Q: What surface of the target does this binder cover?

A: A patch made mostly of loops, with a few helix and strand residues, on an NAD(P)-binding protein from Mycenaceae. The binder is a nanobody. All structures and changes in binding here are computed, not measured.

Q: Here is the target: MSESSQTVLVVGASRGIGLALVEQLAATAGTRTLGTVRTASSELAGRLPNVTFLPLDISSEESVAAAAASVPELDILIVNAGMGSRDPVTTTSTEKLATYLDVNVLGPHRVLRAFLPALRKGKSKKIAFISSSSGSLEIQATPTSIGLAGCYGTSKTALNMLMVQASNELNRAGEGFAVISIHPGWVATDMGNAHGPGGMPPADSARQMLELIGKVDTSKSGAFYRFDGEKMPW

And the starting nanobody: QVQLVESGGGLVQAGGSLRLSCVVSGSTFSMNTMGWYRQAPGKQRELVAAIDPGGDTLYVDSVKGRFTISKDNAKKTVYLQMNSLKPEDTADYFCNLEEYGGRVRNVWGQGTQVTVSS

In silico complex, binder last:
């Protein structure tokens, strides 16, 4: 009798890629699926009765700590919460850049620190940060760089370094973690299609990212991947 | 091995139109940023237009309103529609594909000549 089970948390699960991730995880045998939302939704809970939704505001240390207190053991953490728009660095206020850093960098940092005790009790020990090709220095230094870029890209580069440092620290300690960041592709989302009409369905990106996360181990830790497992340039 | 083959260049009078095509083999295509560059005699190769996987486009100012980049994922082809051509548009036109494999790699076609007579 196999009773292997795993607990997976998706931070930022109310819509788009995050919702697609919890939908697919909930359909996977042997998986306990947790997703975070800023505001409880009875409609969402009704649609996905096999998903446990937790309130979590990534910008609030207290909110993150409260959510973590309800999760004593965790195998896989997927951090999808973030914000993005077209905000050039030369014309966007410092205050708005600070908001990007708070949501896209400090938010994931709050989540990492708060849930690390639960992850240490889990078996799989996997952490995936949803990042972006906008955070690749090599890509963004090309003449054909298109997309959000700017302040958004600045924050996603910082997120990539956060991931690398977490991987280094946990691996030096011999804890057996796989820590990665993932570019989810050019995904069609409910907030309008920021990348035009050719965007990938969220379900397609989610499926491929879950396949990637399923295959990653400590030997693959500390790297930046595209949704399909291709290594991304830094 | 990714290969790019341009076609559609030629001689045209000022004010005229040409459509360039670039057929791509050996890549997924739909996941790559594609571009058109040009190089006039004695000048450096310069970007003209680019299109990303999501369909967003970029144009240099000198061609805005006159040139249109588009693509057909099923045919793995990127196009450059050039209208209201000027003698200054005379150049070799090159198709470009950005490929990732841990590094950014640029794949180039061999080019197609466009000559705009006054």
């Amino acid at each position: 009798m196999s009773e292997s089970s795993q607990t997976v948390l998706v931070v930022g699960a109310s819509r788009g890629i995050g919702l697609a991730l919890v939908e697919q995880l909930a359909a996977t045998a042997g998986t306990r699926t947790l997703g975070t939302v800023r505001t409880a939704s009875s409609e969402l809970a009704g649609r996905l009765p096999n998903v446990t939704f937790l309130p979590l505001d990534i910008s609030s240390e207290e909110s993150v700590a409260a959510a973590a207190a309800s999760v004593p053991e965790l195998d896989i953490l997927i951090v999808n919460a973030g914000m993005g728009s077209r905000d050039p660095v030369t014309t966007t206020s410092t205050e708005k850049l600070a908001t990007y850093l708070d949501v896209n960098v400090l938010g994931p940092h709050r989540v990492l620190r708060a849930f690390l005790p639960a992850l240490r009790k889990g078996k799989s020990k996997k952490i995936a940060f949803i990042s972006s090709s906008s955070g690749s220095l090599e890509i963004q230094a090309t003449p054909t760089s298109i997309g959000l870029a700017g302040c958004y890209g600045t924050s996603k580069t910082a997120l990539n370094m956060l991931m690398v440092q977490a991987s280094n620290e946990l691996n030096r300690a011999g804890e057996g973690f796989a820590v990665i960041s993932i570019h989810p592709g050019w995904v069609a989302t409910d907030m309008g299609n920021a990348h035009g009409p050719g965007g990938m369905p969220p379900a397609d990106s989610a499926r491929q990212m879950l396949e990637l996360i399923g295959k990653v181990d400590t030997s693959k830790s500390g790297a930046f991947y595209r949704f399909d497992g291709e290594k991304m340039p830094w | 091995q990714v290969q790019l083959v341009e076609s559609g260049g030629g001689l045209v009078q000022a004010g005229g139109s040409l459509r360039l095509s670039c057929v791509v083999s050996g890549s997924t295509f739909s996941m790559n940023t594609m571009g058109w560059y040009r190089q006039a005699p004695g000048k450096q190769r310069e970007l003209v237009a680019a299109i990303d996987p999501g369909g967003d486009t970029l144009y240099v100012d000198s061609v805005k309103g006159r040139f249109t980049i588009s693509k057909d994922n099923a045919k793995k082809t990127v196009y450059l529609q050039m209208n209201s051509l000027k003698p200054e548009d005379t150049a070799d036109y090159f198709c470009n594909l950005e490929e990732y494999g841990g590094r950014v790699r640029n794949v180039w076609g061999q080019g197609t000549q466009v000559t705009v007579s006054s």

Numbering runs sequentially along each chain, not by an antibody scheme. Each step mutates the parent sequence, the best design so far. I need a binder at least as good. Does E99Q with G101S, in CDR3, clear that bar?

A: Yes, it is predicted to surpass it. Gly101 only grazes the target's Glu230 and Lys231, whereas serine offers a hydroxyl and hydrogen-bonds to Glu230. Position 99 has no lasting contact either way, so serine is the likelier contributor, though the step doesn't isolate it. Both mutations carry forward.

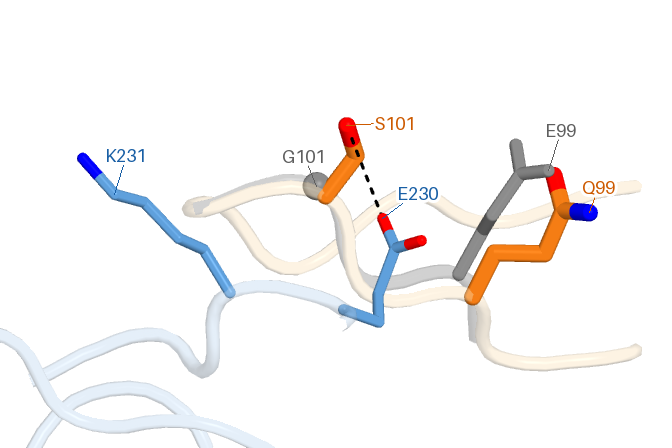
G101S and E99Q near the target's Glu230 and Lys231, with old side chains gray, new ones orange and target residues blue. Dashes in these pictures mark polar contacts in a single prediction; the text goes by what most predictions agree on, which may be fewer bonds.

Q: Tell me if D52E with L58E, in CDR2, compromises binding.

A: Yes, predicted binding suffers badly. The binder's Asp52 rests against the target's Ile146 and Trp186, and Leu58 against Thr144 and Ile146. The variant cannot be placed reliably. Two long acidic side chains may suit this largely nonpolar patch poorly. The parent sequence stays.

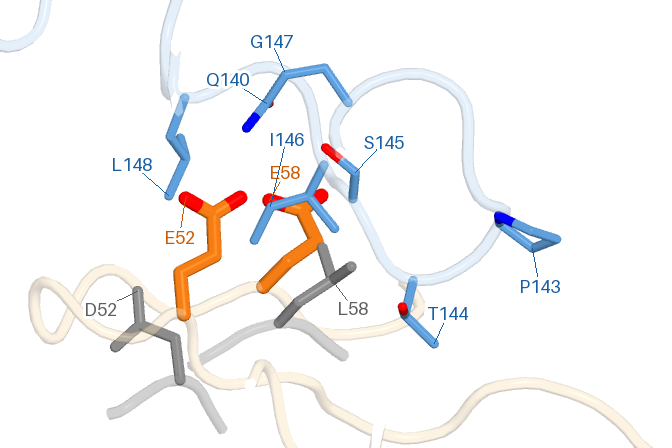
D52E and L58E beside the target loop from Pro143 to Leu148.

Q: Would D52L with D56S improve, impair or maintain binding?

A: It is expected to impair it greatly, so neither is kept. In the parent sequence, Asp56 only brushes the target's Ile146 and Gly147. Leucine at 52 might seem suited to Ile146 and Trp186, but no dependable bound arrangement emerges, and the contacts don't explain why.

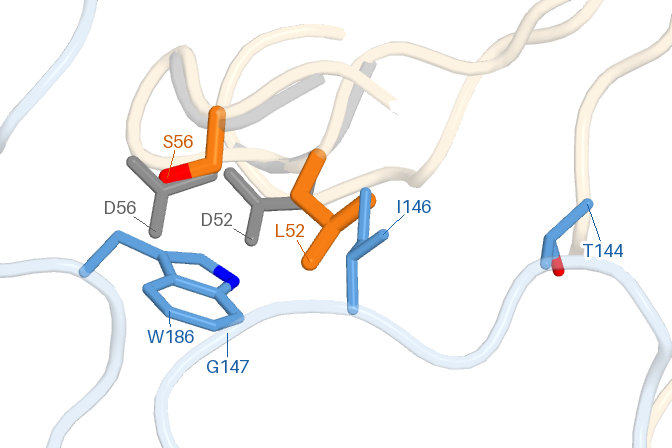
D52L and D56S overlaid on the parent's pose, with the target's Thr144, Ile146, Gly147 and Trp186.

Q: Is G55P with T57V at least as good as the parent sequence?

A: Yes, it roughly matches it in the predictions. In CDR2, neither glycine nor proline at 55 holds a contact, and valine at 57 skims the target's Ile146 just as the similarly shaped threonine does. The parent sequence is retained.

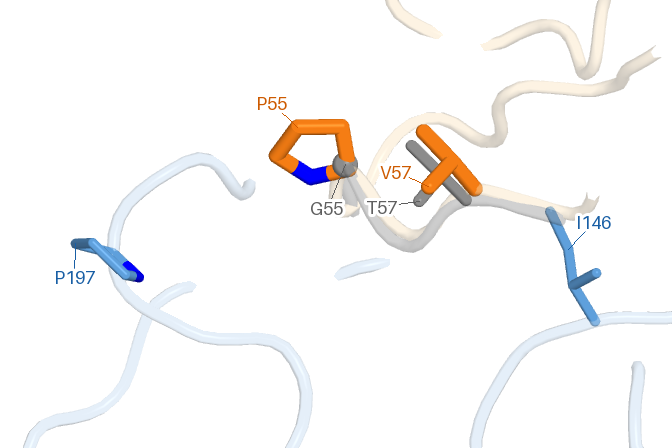
G55P and T57V with the target's Ile146 and Pro197.

Q: Does G54E with Y100G compromise binding?

A: Yes, the modelled loss is large, and both are dropped. The binder's Tyr100 lies against the target's Ile139, Met232 and Pro233, while Gly54 lightly meets Trp186 and Pro197. The variant has no trustworthy pose. Stripping a ring from that hydrophobic patch is a plausible cause, though the added glutamate may contribute.

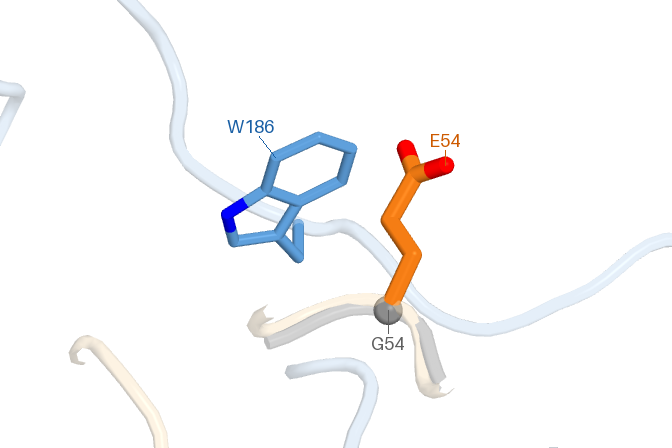
G54E overlaid on the parent's pose, with the target's Trp186.

Q: What is your estimate for P53Y with R103L?

A: Much weaker predicted binding, so the parent sequence stands. Its Pro53 sits against the target's Trp186, and its Arg103 forms a salt bridge with Glu138. Leucine cannot pair with that charge, and tyrosine replaces a compact, rigid residue with a bulky one. Either could explain why the variant finds no convincing placement.

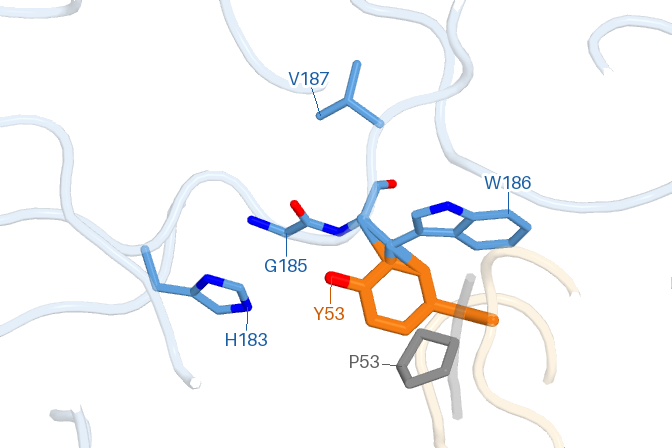
P53Y with the target's His183, Gly185, Trp186 and Val187.

Q: Does D52H with G102W hold its own against the parent sequence?

A: No, it is predicted to fall far short and is set aside. The binder's Gly102 makes a backbone-to-backbone hydrogen bond with the target's Lys231. Tryptophan might obstruct that close approach, and histidine might disturb position 52's fit against Ile146 and Trp186. Without a reliable pose, both remain guesses.

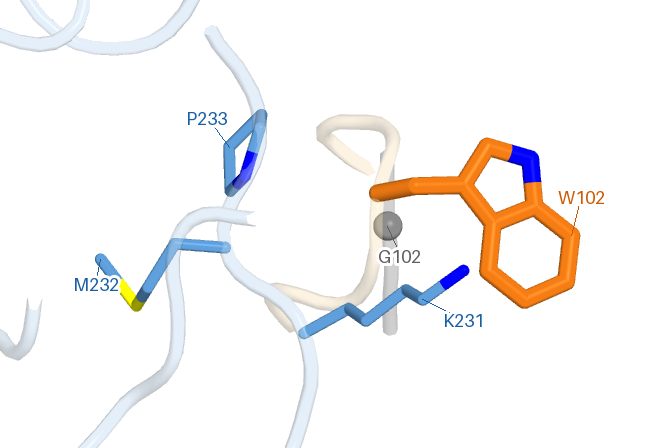
G102W with the target's Lys231, Met232 and Pro233.

Q: Tell me if S30E in CDR1, with A50I in CDR2, harms binding.

A: Yes, computed binding weakens, so neither stays. Position 30 makes no consistent contact, and isoleucine at 50 meets the target's Thr144 as alanine does. Elsewhere, the binder's Met31 gains the target's Met200, but Leu47 loses Pro143 and Val104 loses Thr142. The bulkier isoleucine may nudge the binder off that loop.

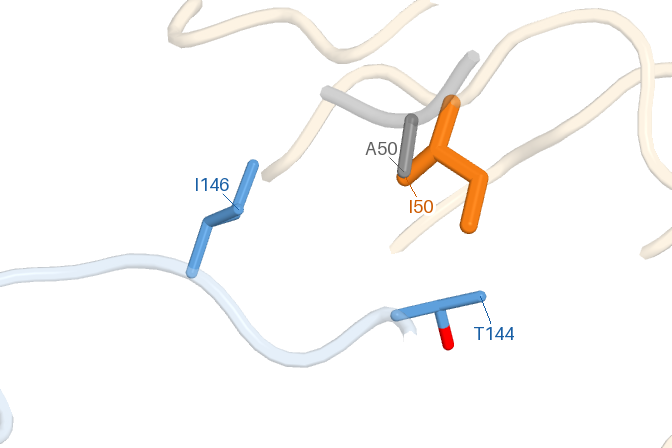
A50I with the target's Thr144 and Ile146.

Q: Would Y100R with S101N help, hurt or change nothing?

A: It is expected to hurt severely, leaving the parent sequence in place. Arginine brings charge to where Tyr100 covers the target's nonpolar Ile139, Met232 and Pro233, and asparagine replaces the serine bonded to Glu230. Either may be a mismatch, but the variant's placement is too uncertain to tell.

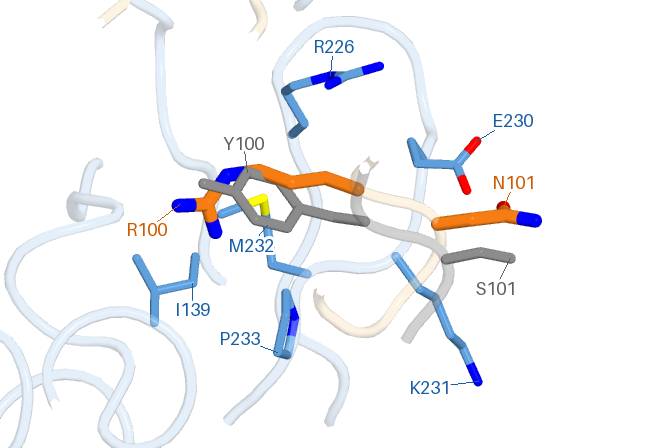
Y100R and S101N overlaid on the parent's pose, with the target's Ile139, Glu230, Met232 and Pro233.

Q: Does M31E with G55F meet the parent's standard?

A: Yes, and it is predicted to exceed it. In CDR1, Met31 leans on the target's Arg226 and Phe227. Glutamate keeps Phe227, reaches Gly185 and Trp186, and hydrogen-bonds to the Trp186 backbone, which may anchor it more precisely. The binder's Phe55 just grazes the target's Gly198. Its Asp56 and Glu98 also gain packing against Leu148 and Thr142 respectively, while Leu47 loses Pro143 and Leu58 loses Ile146. Both mutations join the parent sequence.

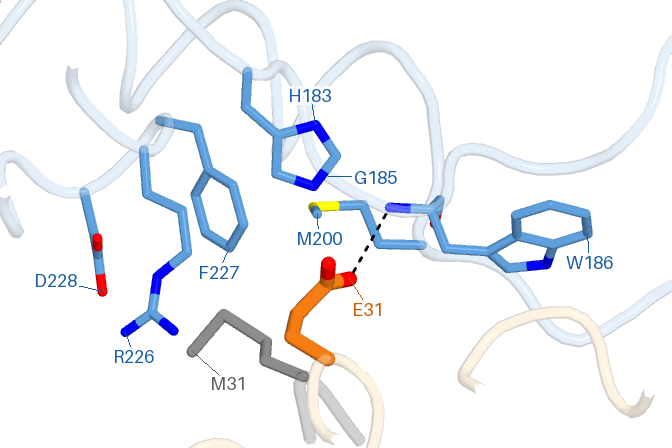
M31E with the target's Gly185, Trp186, Arg226 and Phe227.

Q: Is binding compromised by Y100L with S101H?

A: Yes, it is modelled as weaker, and the pair is discarded. Leucine still covers the target's Ile139 and Pro233, adding Met232, and histidine keeps the hydrogen bond to Glu230, so local contacts don't explain the decline. The cost may lie farther off: although the binder's Asp52 gains a bond to the target's Gly147 backbone, Glu98 loses its hold on Thr142 and Asp56 leaves Leu148.

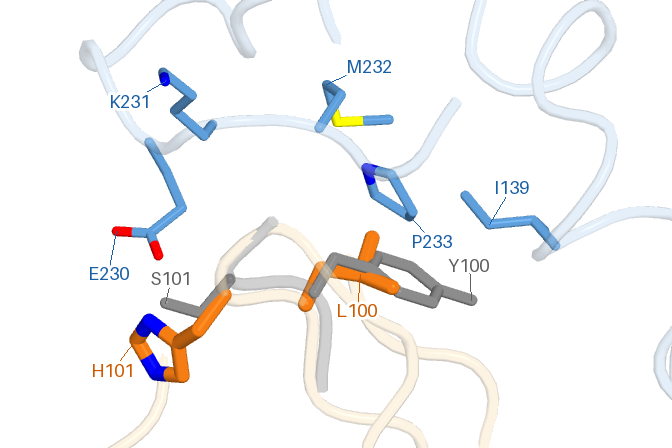
Y100L and S101H with the target's Ile139, Glu230, Met232 and Pro233.

Q: Estimate the effect of T33V in CDR1 with V104R in CDR3.

A: A large predicted impairment, so neither is adopted. Position 33 hardly reaches the target's Thr144 either way. Val104 nestles among the target's Glu138, Ile139, Thr142 and Pro233. Arginine keeps the backbone hydrogen bond to Glu138 and adds a bond to Thr142, but gives up Ile139 and Pro233, suggesting that nonpolar fit matters here. The binder's Glu98 also loses its bond to Thr142, and Glu31 and Asp56 shed some packing, though Asp52 bonds to the target's Gly147 backbone.

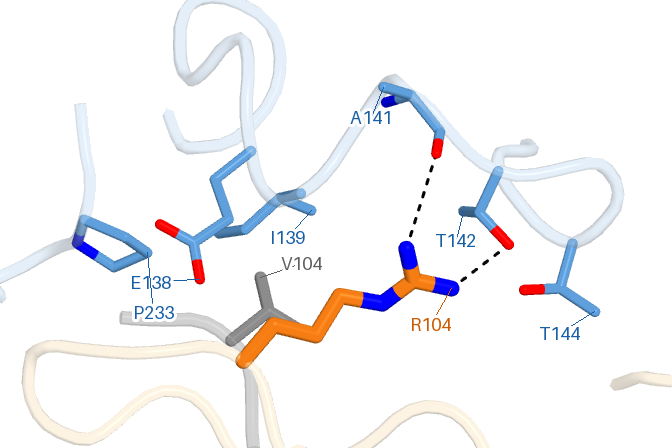
V104R with the target's Glu138, Ile139, Thr142 and Pro233.

Q: Does G54Q with L58R clear the bar?

A: Yes, it surpasses the parent sequence in the predictions. Gly54 only skirts the target's Trp186 and His195, while glutamine settles against both. Leu58 touches the target's Thr144, whereas arginine lies along Ile146 and hydrogen-bonds to the backbone of Pro143 and Ser145. Its long chain and hydrogen-donating tip seem suited to that loop's carbonyls. Either mutation could drive the gain, and both carry forward.

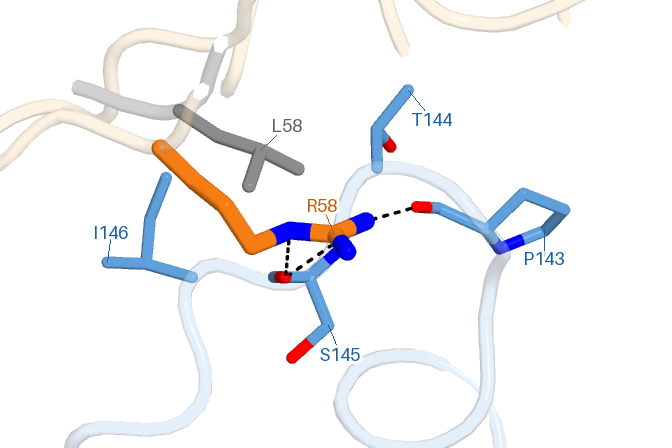
L58R with the target's Pro143, Thr144, Ser145 and Ile146.

Q: Tell me if D56W with R58S compromises binding.

A: Yes, the computed drop is steep. The binder's Asp56 forms a salt bridge with the target's Arg86 and touches Leu148. Tryptophan contacts Arg86, Ile146 and His195 but cannot pair charges. Serine at 58 loses arginine's bonds to the target backbone and scarcely reaches Ile146, and the binder's Gln54 loses His195. Added bulk apparently cannot replace those polar links. The parent sequence stays.

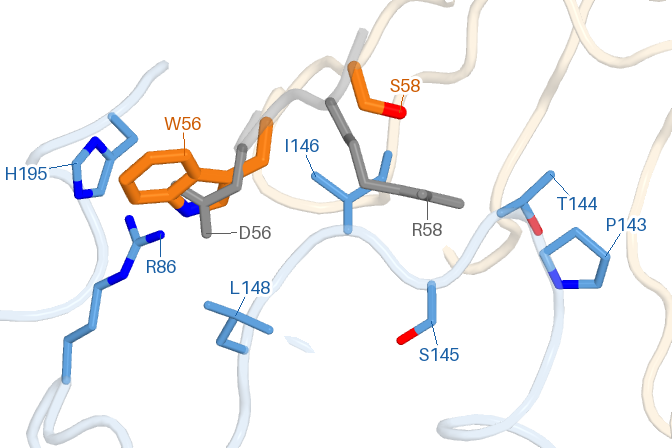
D56W and R58S with the target's Arg86, Pro143, Ser145, Ile146 and His195.

Q: Would Q54L with R58N improve, impair or maintain binding?

A: It is predicted to impair it, so neither is kept. Leucine at 54 retains the target's Trp186 but loses His195. Asparagine at 58 still meets Ile146 but lacks the bonds to Pro143 and Ser145, probably because it is too short.

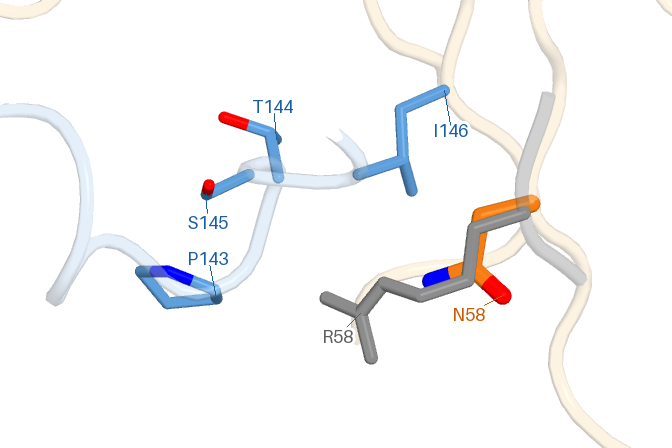
R58N with the target's Pro143, Thr144, Ser145 and Ile146.

Q: Which design comes out best overall?

A: The one carrying M31E, G54Q, G55F, L58R, E99Q and G101S. It is predicted to bind far better than the start, with a confidently modelled interface.

Its sequence is: QVQLVESGGGLVQAGGSLRLSCVVSGSTFSENTMGWYRQAPGKQRELVAAIDPQFDTRYVDSVKGRFTISKDNAKKTVYLQMNSLKPEDTADYFCNLEQYSGRVRNVWGQGTQVTVSS

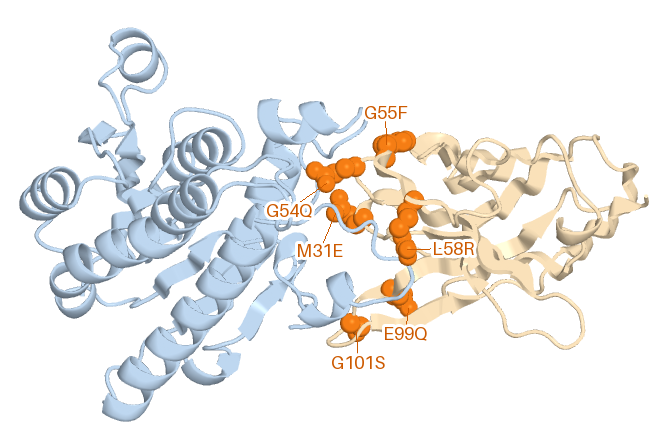
The final complex, with the target pale blue, the binder pale orange and side chains that differ from the start as orange spheres.

Q: What does this target want from a binder?

A: The predictions favor hydrogen bonds to its loops, set around nonpolar packing. That means glutamate at binder position 31 for the Trp186 backbone, arginine at 58 for the Pro143 and Ser145 backbone, serine at 101 for Glu230, and glutamine at 54 against Trp186 and His195. The binder's Tyr100 and Val104 cover the patch around the target's Ile139 and Pro233. Its Glu98 bonds to Thr142 and Thr144, while its Asp56 and Arg103 pair with the target's Arg86 and Glu138.

Because the mutations come in pairs, each single preference is an inference. Still, the predictions favor keeping the binder's Ala50, Asp52, Pro53 and Gly102 compact, and they argue against arginine at 100 or 104, removing the ring at 100, a short or acidic side chain at 58, and giving up either salt bridge.